The target is an AraC family transcriptional regulator from Clostridia.

Target sequence: MTQYFSQQTELIKEIHQQLTEHLDQRFTIAELSKQYLINTSTLKEIFKAVYGQPIATYMKEFRVRQAMKLLRETDASIADIANQVGYETQGKFSKAFKDVVQVLPTEYRKMQH

Starting antibody Fv, with heavy chain (HC) and light chain (LC) each numbered sequentially: VH: EVQLVESGGGLVQPGGSLRLSCAASGFFLPVYEMHWVRQAPGKGLEWVASIEVEIDDTSYADSVKGRFTISADTSKNTAYLQMNSLRAEDTAVYYCARRDLSGGLSLLGKGLDYWGQGTLVTVSS VL: DIQMTQSPSSLSASVGDRVTITCRASQSISNYLAWYQQKPGSAPSLLIYSASTLQSGVPSRFSGSRSGTDFTLTISSLQPEDFATYYCQQGTYGTAWTFGQGTKVEIK

Here is the predicted structure of the unmutated complex.
Amino acid sequence: MTQYFSQQTELIKEIHQQLTEHLDQRFTIAELSKQYLINTSTLKEIFKAVYGQPIATYMKEFRVRQAMKLLRETDASIADIANQVGYETQGKFSKAFKDVVQVLPTEYRKMQH
Amino acid sequence: EVQLVESGGGLVQPGGSLRLSCAASGFFLPVYEMHWVRQAPGKGLEWVASIEVEIDDTSYADSVKGRFTISADTSKNTAYLQMNSLRAEDTAVYYCARRDLSGGLSLLGKGLDYWGQGTLVTVSS
Amino acid sequence: DIQMTQSPSSLSASVGDRVTITCRASQSISNYLAWYQQKPGSAPSLLIYSASTLQSGVPSRFSGSRSGTDFTLTISSLQPEDFATYYCQQGTYGTAWTFGQGTKVEIK
């Protein structure tokens, strides 16, 4: 049991790496379950145990964290940043960003200077 | 059980260097923001630096920019503070601490929920 | 850069007193404020985050509130274990953080 749970924890870290290295893609629980040969309920349970959040919520916040860094460190347009962090449109990106950060991307950028 | 253990403090001359370590256990360091906070003897808390490891997002207090570098080694679950060009005013107990990045839609309101016991750095000739 | 002005710098109170400590931010910081307690010889510990949310395990006699850029920590009935120094702290993800100067609470 303990060794089996540790093996699934390592698979979850591999899943996390795949998700965070391919921000331009969206992966369903079913796809990940099939790819890593782990049932969906166990995948959800262990991902939340290790990373603290359901996969979808975690990835939304991860993309926003990446965007916050890009807003501070570069002059890239909001549209370019949205694409780099995996949003199809600036509108969807701006909504997700405001949901997490409580200000718009443009407002966040102004606050840093 | 969550633990943070600082090490690497000591006595150093002005202009010297030290590297502090913060060994983490009981949690996976890359899913947290790691901070260094210092406290000079008899004084208040001063934030020094932070890192979010997954995206290599670092920030520094103005008083240490260009002299200190925060980093992490995920394979060792350890954060570091490289301190160069040390000055007498850098004398302090250095704490590492973490900020939980989990918890729904709010990333920004969380504080430093776990702290180490600190390591003393003394910069004196 | 955001300045946190904490007041008072020290106070004396008796067990059972209601104690209030104030922090004022130099600009809007939304609810991104935390309160910490530090006892002599120990690391700080988190009391309150997001201005008013109690950290797990913190007694309910502690509370936090916000009015604009003014933030208040209240201890409704001071206990012997509450003698400590209290700090407010502002900071968001990926930005510079600042602490208030601290408030030392001493027994009368």

All structures and binding effects here are computed, not measured.

## Trial 1

With the starting design as the reference, what does HC S102D/LC Y93R do?

Prediction: Predicted affinity decreases. In the reference, HC S102 rests against target G52, and LC Y93 against target R65 and M68. The variant cannot be placed reliably, so repulsion between the new arginine and target R65 is only a possibility.

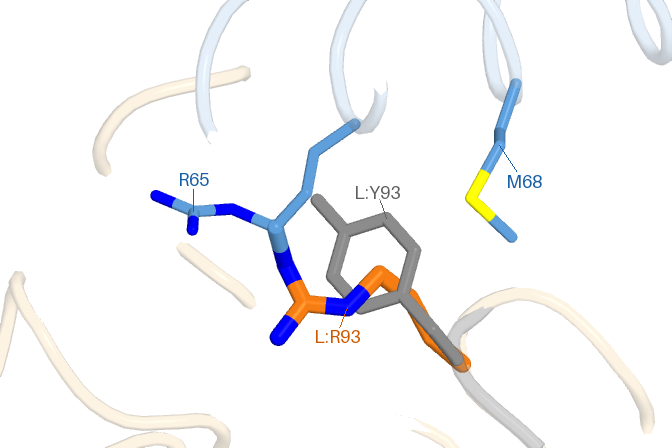
LC Y93R is shown with the old side chain gray, the new one orange, and target R65 and M68 blue. Only one of the repeated predictions is pictured each time, with dashes for its possible hydrogen bonds; the description keeps to bonds found in a majority of the models.

## Trial 2

How does HC V31A/E54H compare with the starting design?

Prediction: It scores below that reference. HC V31 originally touches target Y51, while HC E54 lies against target H16 and F62. Alanine offers less nonpolar surface and histidine removes a negative charge, but an uncertain pose leaves the cause open.

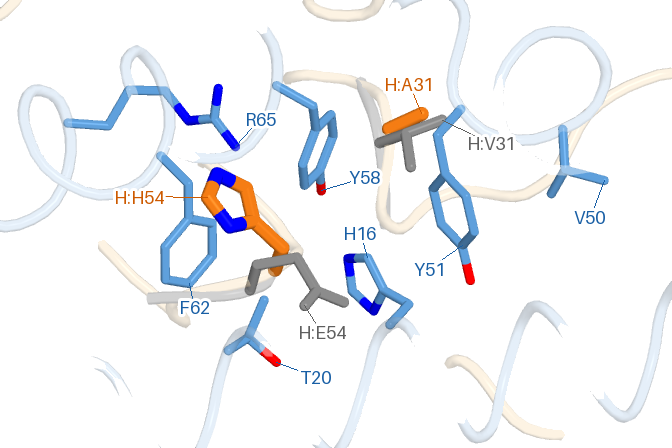
HC V31A/E54H is overlaid on the earlier pose, near target H16, Y51 and F62.

## Trial 3

What follows from HC I55H/LC Y93F?

Prediction: The pair is predicted to stabilize the complex and becomes the reference. In CDR-H2, H55 keeps isoleucine's packing against target F62, R65 and Q66 and adds a hydrogen bond to the F62 backbone. LC F93 still meets target R65 and M68 without the hydroxyl. HC E33 and D57 also gain salt bridges to target R65. The added polar contacts may explain the gain, though neither mutation is isolated.

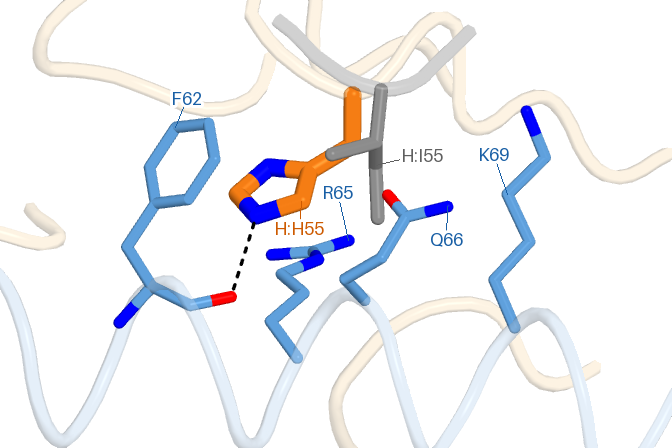
HC I55H appears with target F62, R65, Q66 and K69.

## Trial 4

What is the effect of HC L107T, in CDR-H3?

Prediction: It is predicted to be strongly deleterious. HC L107 has no persistent target contact in this reference, and the variant has no dependable pose, so contacts do not explain the loss.

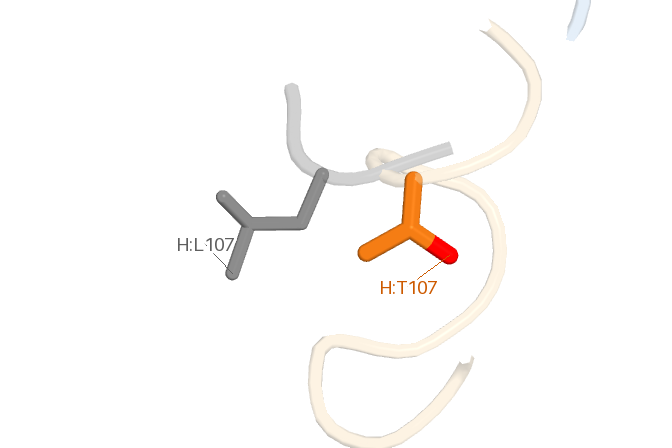
HC L107T is shown with no target residue close enough to draw.

## Trial 5

How does HC E54M/LC F93T fare?

Prediction: Predicted affinity decreases sharply. The mutations remove a carboxylate beside target H16 and F62 and an aromatic ring against target R65 and M68. Either loss could matter, but the new contacts cannot be modelled with confidence.

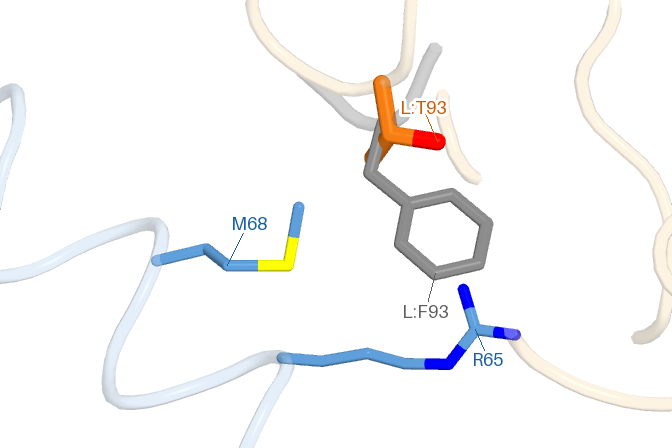
LC F93T is drawn beside target R65 and M68.

## Trial 6

What happens when HC L101V/L105V shortens two CDR-H3 side chains?

Prediction: The variant scores below the reference. HC 101 loses its glancing contact with target Q53 and R65, and HC 105 trades packing against target V100 for a backbone hydrogen bond to E61. LC F93 also loses its packing, and HC D57 its salt bridge to target R65. The new bond apparently does not compensate.

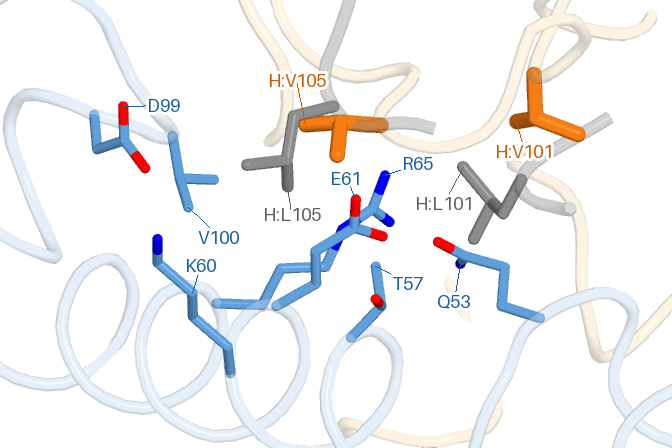
HC L101V/L105V appears with target Q53, E61, R65 and V100.

## Trial 7

What does LC T92I/T95L do in CDR-L3?

Prediction: Predicted affinity increases, and both mutations join the reference. The threonines hardly engage the target, whereas LC I92 reaches target Y108 and LC L95 lies against target Y108, M111 and Q112. Larger nonpolar side chains plausibly suit the tyrosine and methionine there, even as some packing elsewhere is lost.

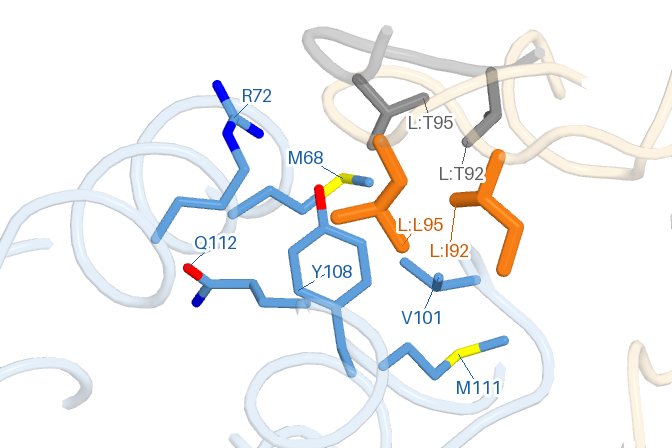
LC T92I/T95L is shown near target Y108, M111 and Q112.

## Trial 8

How does the complex respond to HC S106D/LC F93W?

Prediction: The pair is predicted to destabilize it greatly. LC W93 keeps the backbone hydrogen bond to target Y108 and adds packing against R65 and M68, while HC E33 stops packing against R65. HC 106 has no lasting target contact either way. These changes do not readily explain so large a loss.

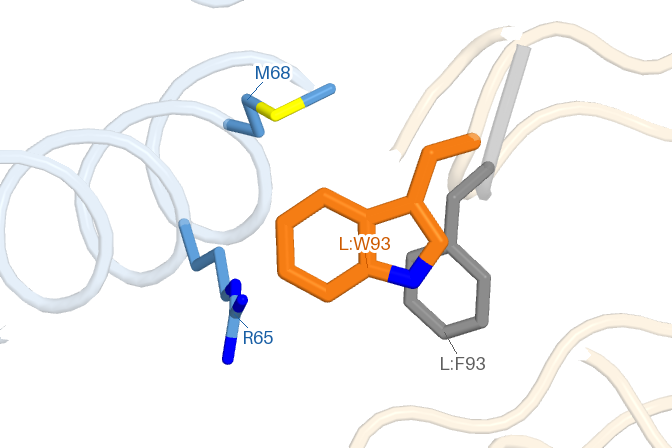
LC F93W appears beside target R65 and M68.

## Trial 9

What does HC L107T do in the current reference?

Prediction: It scores far below the reference. Here HC L107 lies against target R65, M68 and V100, and the smaller, polar threonine keeps none of those contacts. The salt bridge from HC E33 to target R65 and the hydrogen bond from HC H55 to target F62 also disappear, suggesting wider disruption in this background.

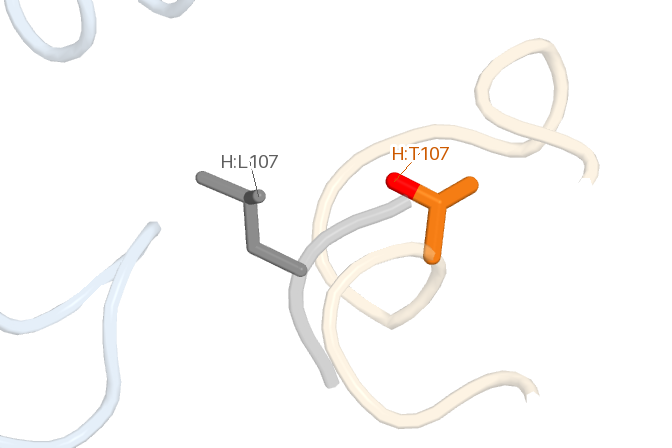
HC L107T is shown with the old binder overlaid on the new pose and no target residue within drawing range.

## Trial 10

What results from HC Y32R, in CDR-H1?

Prediction: The mutation is predicted to be beneficial and is carried forward. Tyrosine makes no consistent target contact, but arginine lies against target Y58 and forms a salt bridge with E61. Its reach and charge seem to outweigh the cost of approaching the positive target R65.

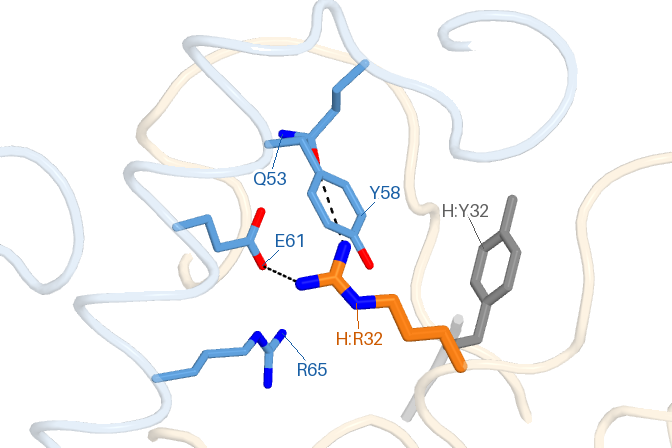
HC Y32R is drawn among target Q53, Y58, E61 and R65.

## Trial 11

How does HC E52W, in CDR-H2, compare?

Prediction: Predicted affinity decreases greatly. Both side chains touch target R65, but tryptophan puts a bulky, neutral ring where a negative charge complements the arginine. That change, with lost packing between HC L108 and target M68, may outweigh the hydrogen bonds gained elsewhere.

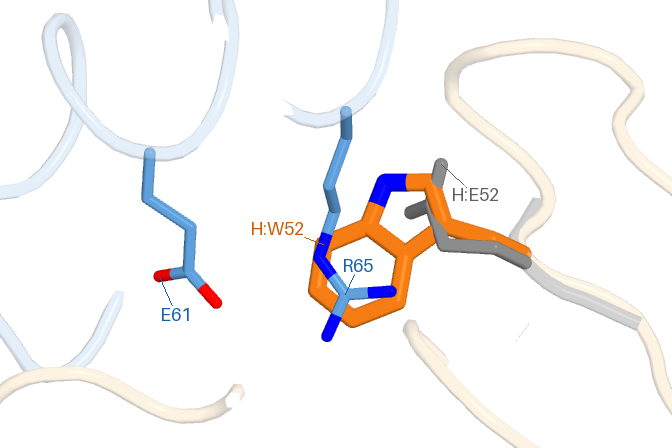
HC E52W appears with target E61 and R65.

## Trial 12

What is the outcome of HC G103F/LC L95S?

Prediction: The pair is predicted to be deleterious. LC L95 covers target Y108, M111 and Q112, whereas serine only grazes Q112. HC F103 finds no stable contact where glycine skims target G52, Q53 and T57. Lost LC packing is a plausible cause, though replacing a flexible glycine may contribute.

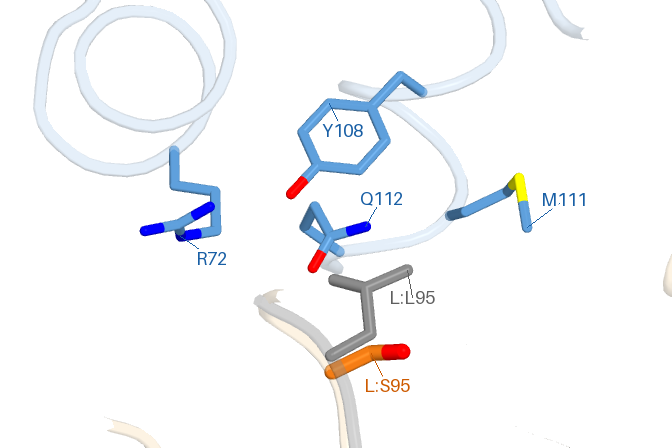
LC L95S is shown with target R72, Y108, M111 and Q112.

## Trial 13

What happens when HC E54Q replaces an acid with its amide?

Prediction: The variant scores below the reference. Both residues hydrogen-bond to target H16 and touch F62, so the contacts do not explain the difference. Since their shapes are similar, the negative charge itself may help.

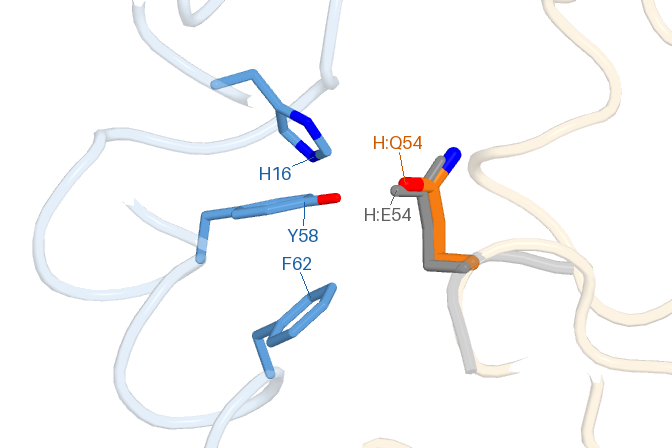
HC E54Q is drawn near target H16, Y58 and F62.

## Trial 14

What does LC S30R/Y32F do in CDR-L1?

Prediction: It is predicted to be roughly neutral, and the reference stays. LC R30 gains a salt bridge to target E107. LC F32, lacking the hydroxyl, loses the hydrogen bond to the target V101 backbone and shifts its packing toward V103 and M111. The gains and losses may cancel.

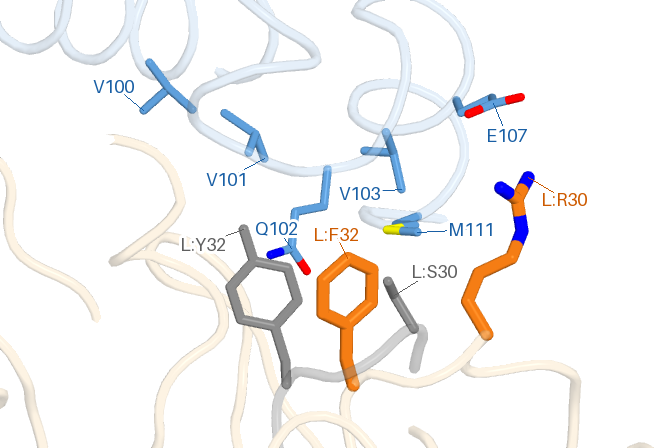
LC S30R/Y32F appears with target V101, Q102, V103, E107 and M111.

## Trial 15

How does HC R99E/LC S30N fare?

Prediction: It is predicted to destabilize the complex severely. HC R99E removes a positive charge near target R65 but establishes no contact, while LC N30 hydrogen-bonds to the target Q102 backbone. Meanwhile, HC L107 loses packing against target E61, and HC L108 against target M68 and V100. HC R99 may help shape CDR-H3, though it is not tested alone.

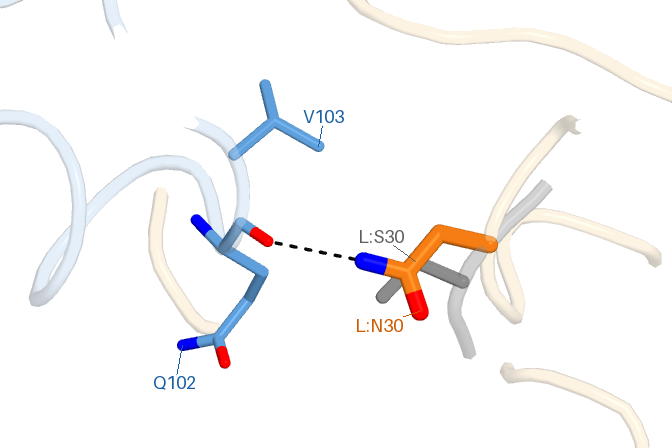
LC S30N is shown beside target Q102 and V103.

## Trial 16

What follows from HC L107T/LC L95Y?

Prediction: Predicted affinity increases, making this the reference. HC T107 replaces leucine's packing against target Q53 and E61 with a hydrogen bond to E61. LC Y95 keeps the leucine contacts at its site, reaches target R72, and hydrogen-bonds to the backbones of target Y108 and R109. HC S102 and G103 also engage target G52. Since HC L107T alone scores far below earlier references, the tyrosine may drive the gain, but the background now includes HC R32, so credit remains uncertain.

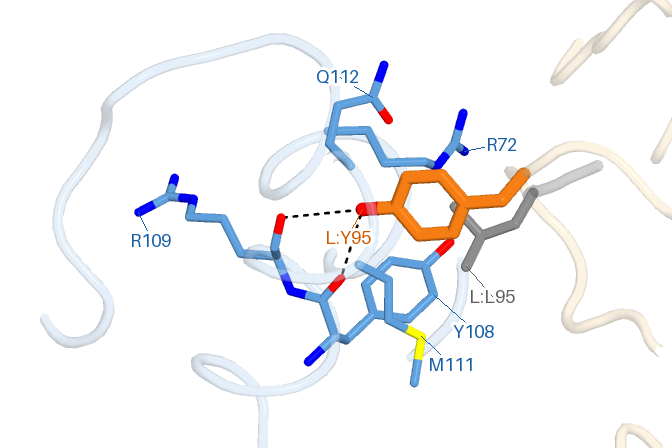
LC L95Y is drawn among target R72, Y108, R109, M111 and Q112.

## Trial 17

What does HC L101V do alone?

Prediction: It scores about level with the reference, which is retained. HC 101 loses its backbone hydrogen bond to target Q53, and HC S102 and G103 release target G52. New contacts, including a salt bridge from HC R32 to target E61, may compensate.

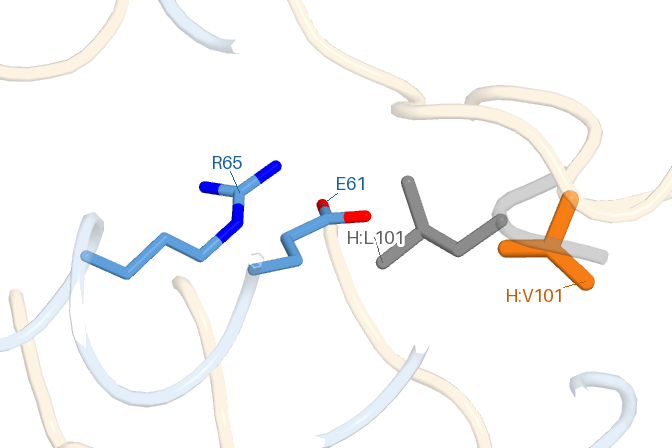
HC L101V appears with target E61 and R65.

## What the predictions favor

The best design comes from trial 16 and scores far above the start, with a confidently modelled interface. It carries HC Y32R/I55H/L107T and LC T92I/Y93F/T95Y.

Final sequence: VH: EVQLVESGGGLVQPGGSLRLSCAASGFFLPVREMHWVRQAPGKGLEWVASIEVEHDDTSYADSVKGRFTISADTSKNTAYLQMNSLRAEDTAVYYCARRDLSGGLSTLGKGLDYWGQGTLVTVSS VL: DIQMTQSPSSLSASVGDRVTITCRASQSISNYLAWYQQKPGSAPSLLIYSASTLQSGVPSRFSGSRSGTDFTLTISSLQPEDFATYYCQQGIFGYAWTFGQGTKVEIK

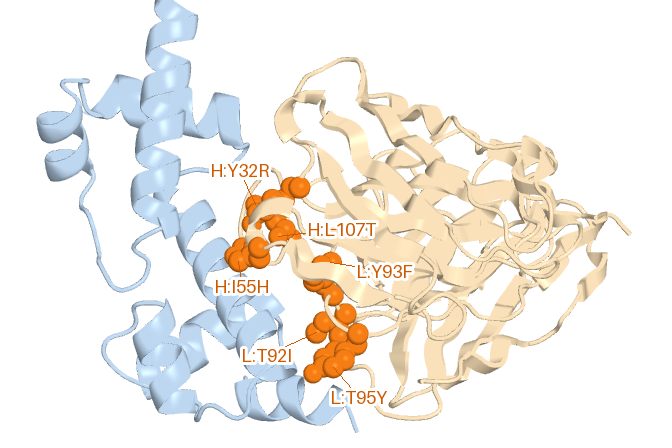
The final complex shows the target in pale blue, the binder in pale orange, and side chains differing from the start as orange spheres.

Around target R65 and R72, the predictions favor acidic partners at HC E33, E52 and D57. Nearby, they favor glutamate over glutamine at HC 54, a histidine at HC 55 that both packs and hydrogen-bonds, and an arginine at HC 32 reaching target Y58.

Across target M68, V100, V101, Y108 and M111, they favor nonpolar and aromatic side chains: HC L108, LC I92, and LC Y32 and Y95, both of which also hydrogen-bond to the target backbone.

They disfavor tryptophan at HC 52 and, on evidence from paired mutations only, charge reversal at HC 99, serine at LC 95, and arginine, threonine or tryptophan at LC 93. Threonine at HC 107 is favored only in the design that also has HC R32 and LC Y95, so it needs judging in context.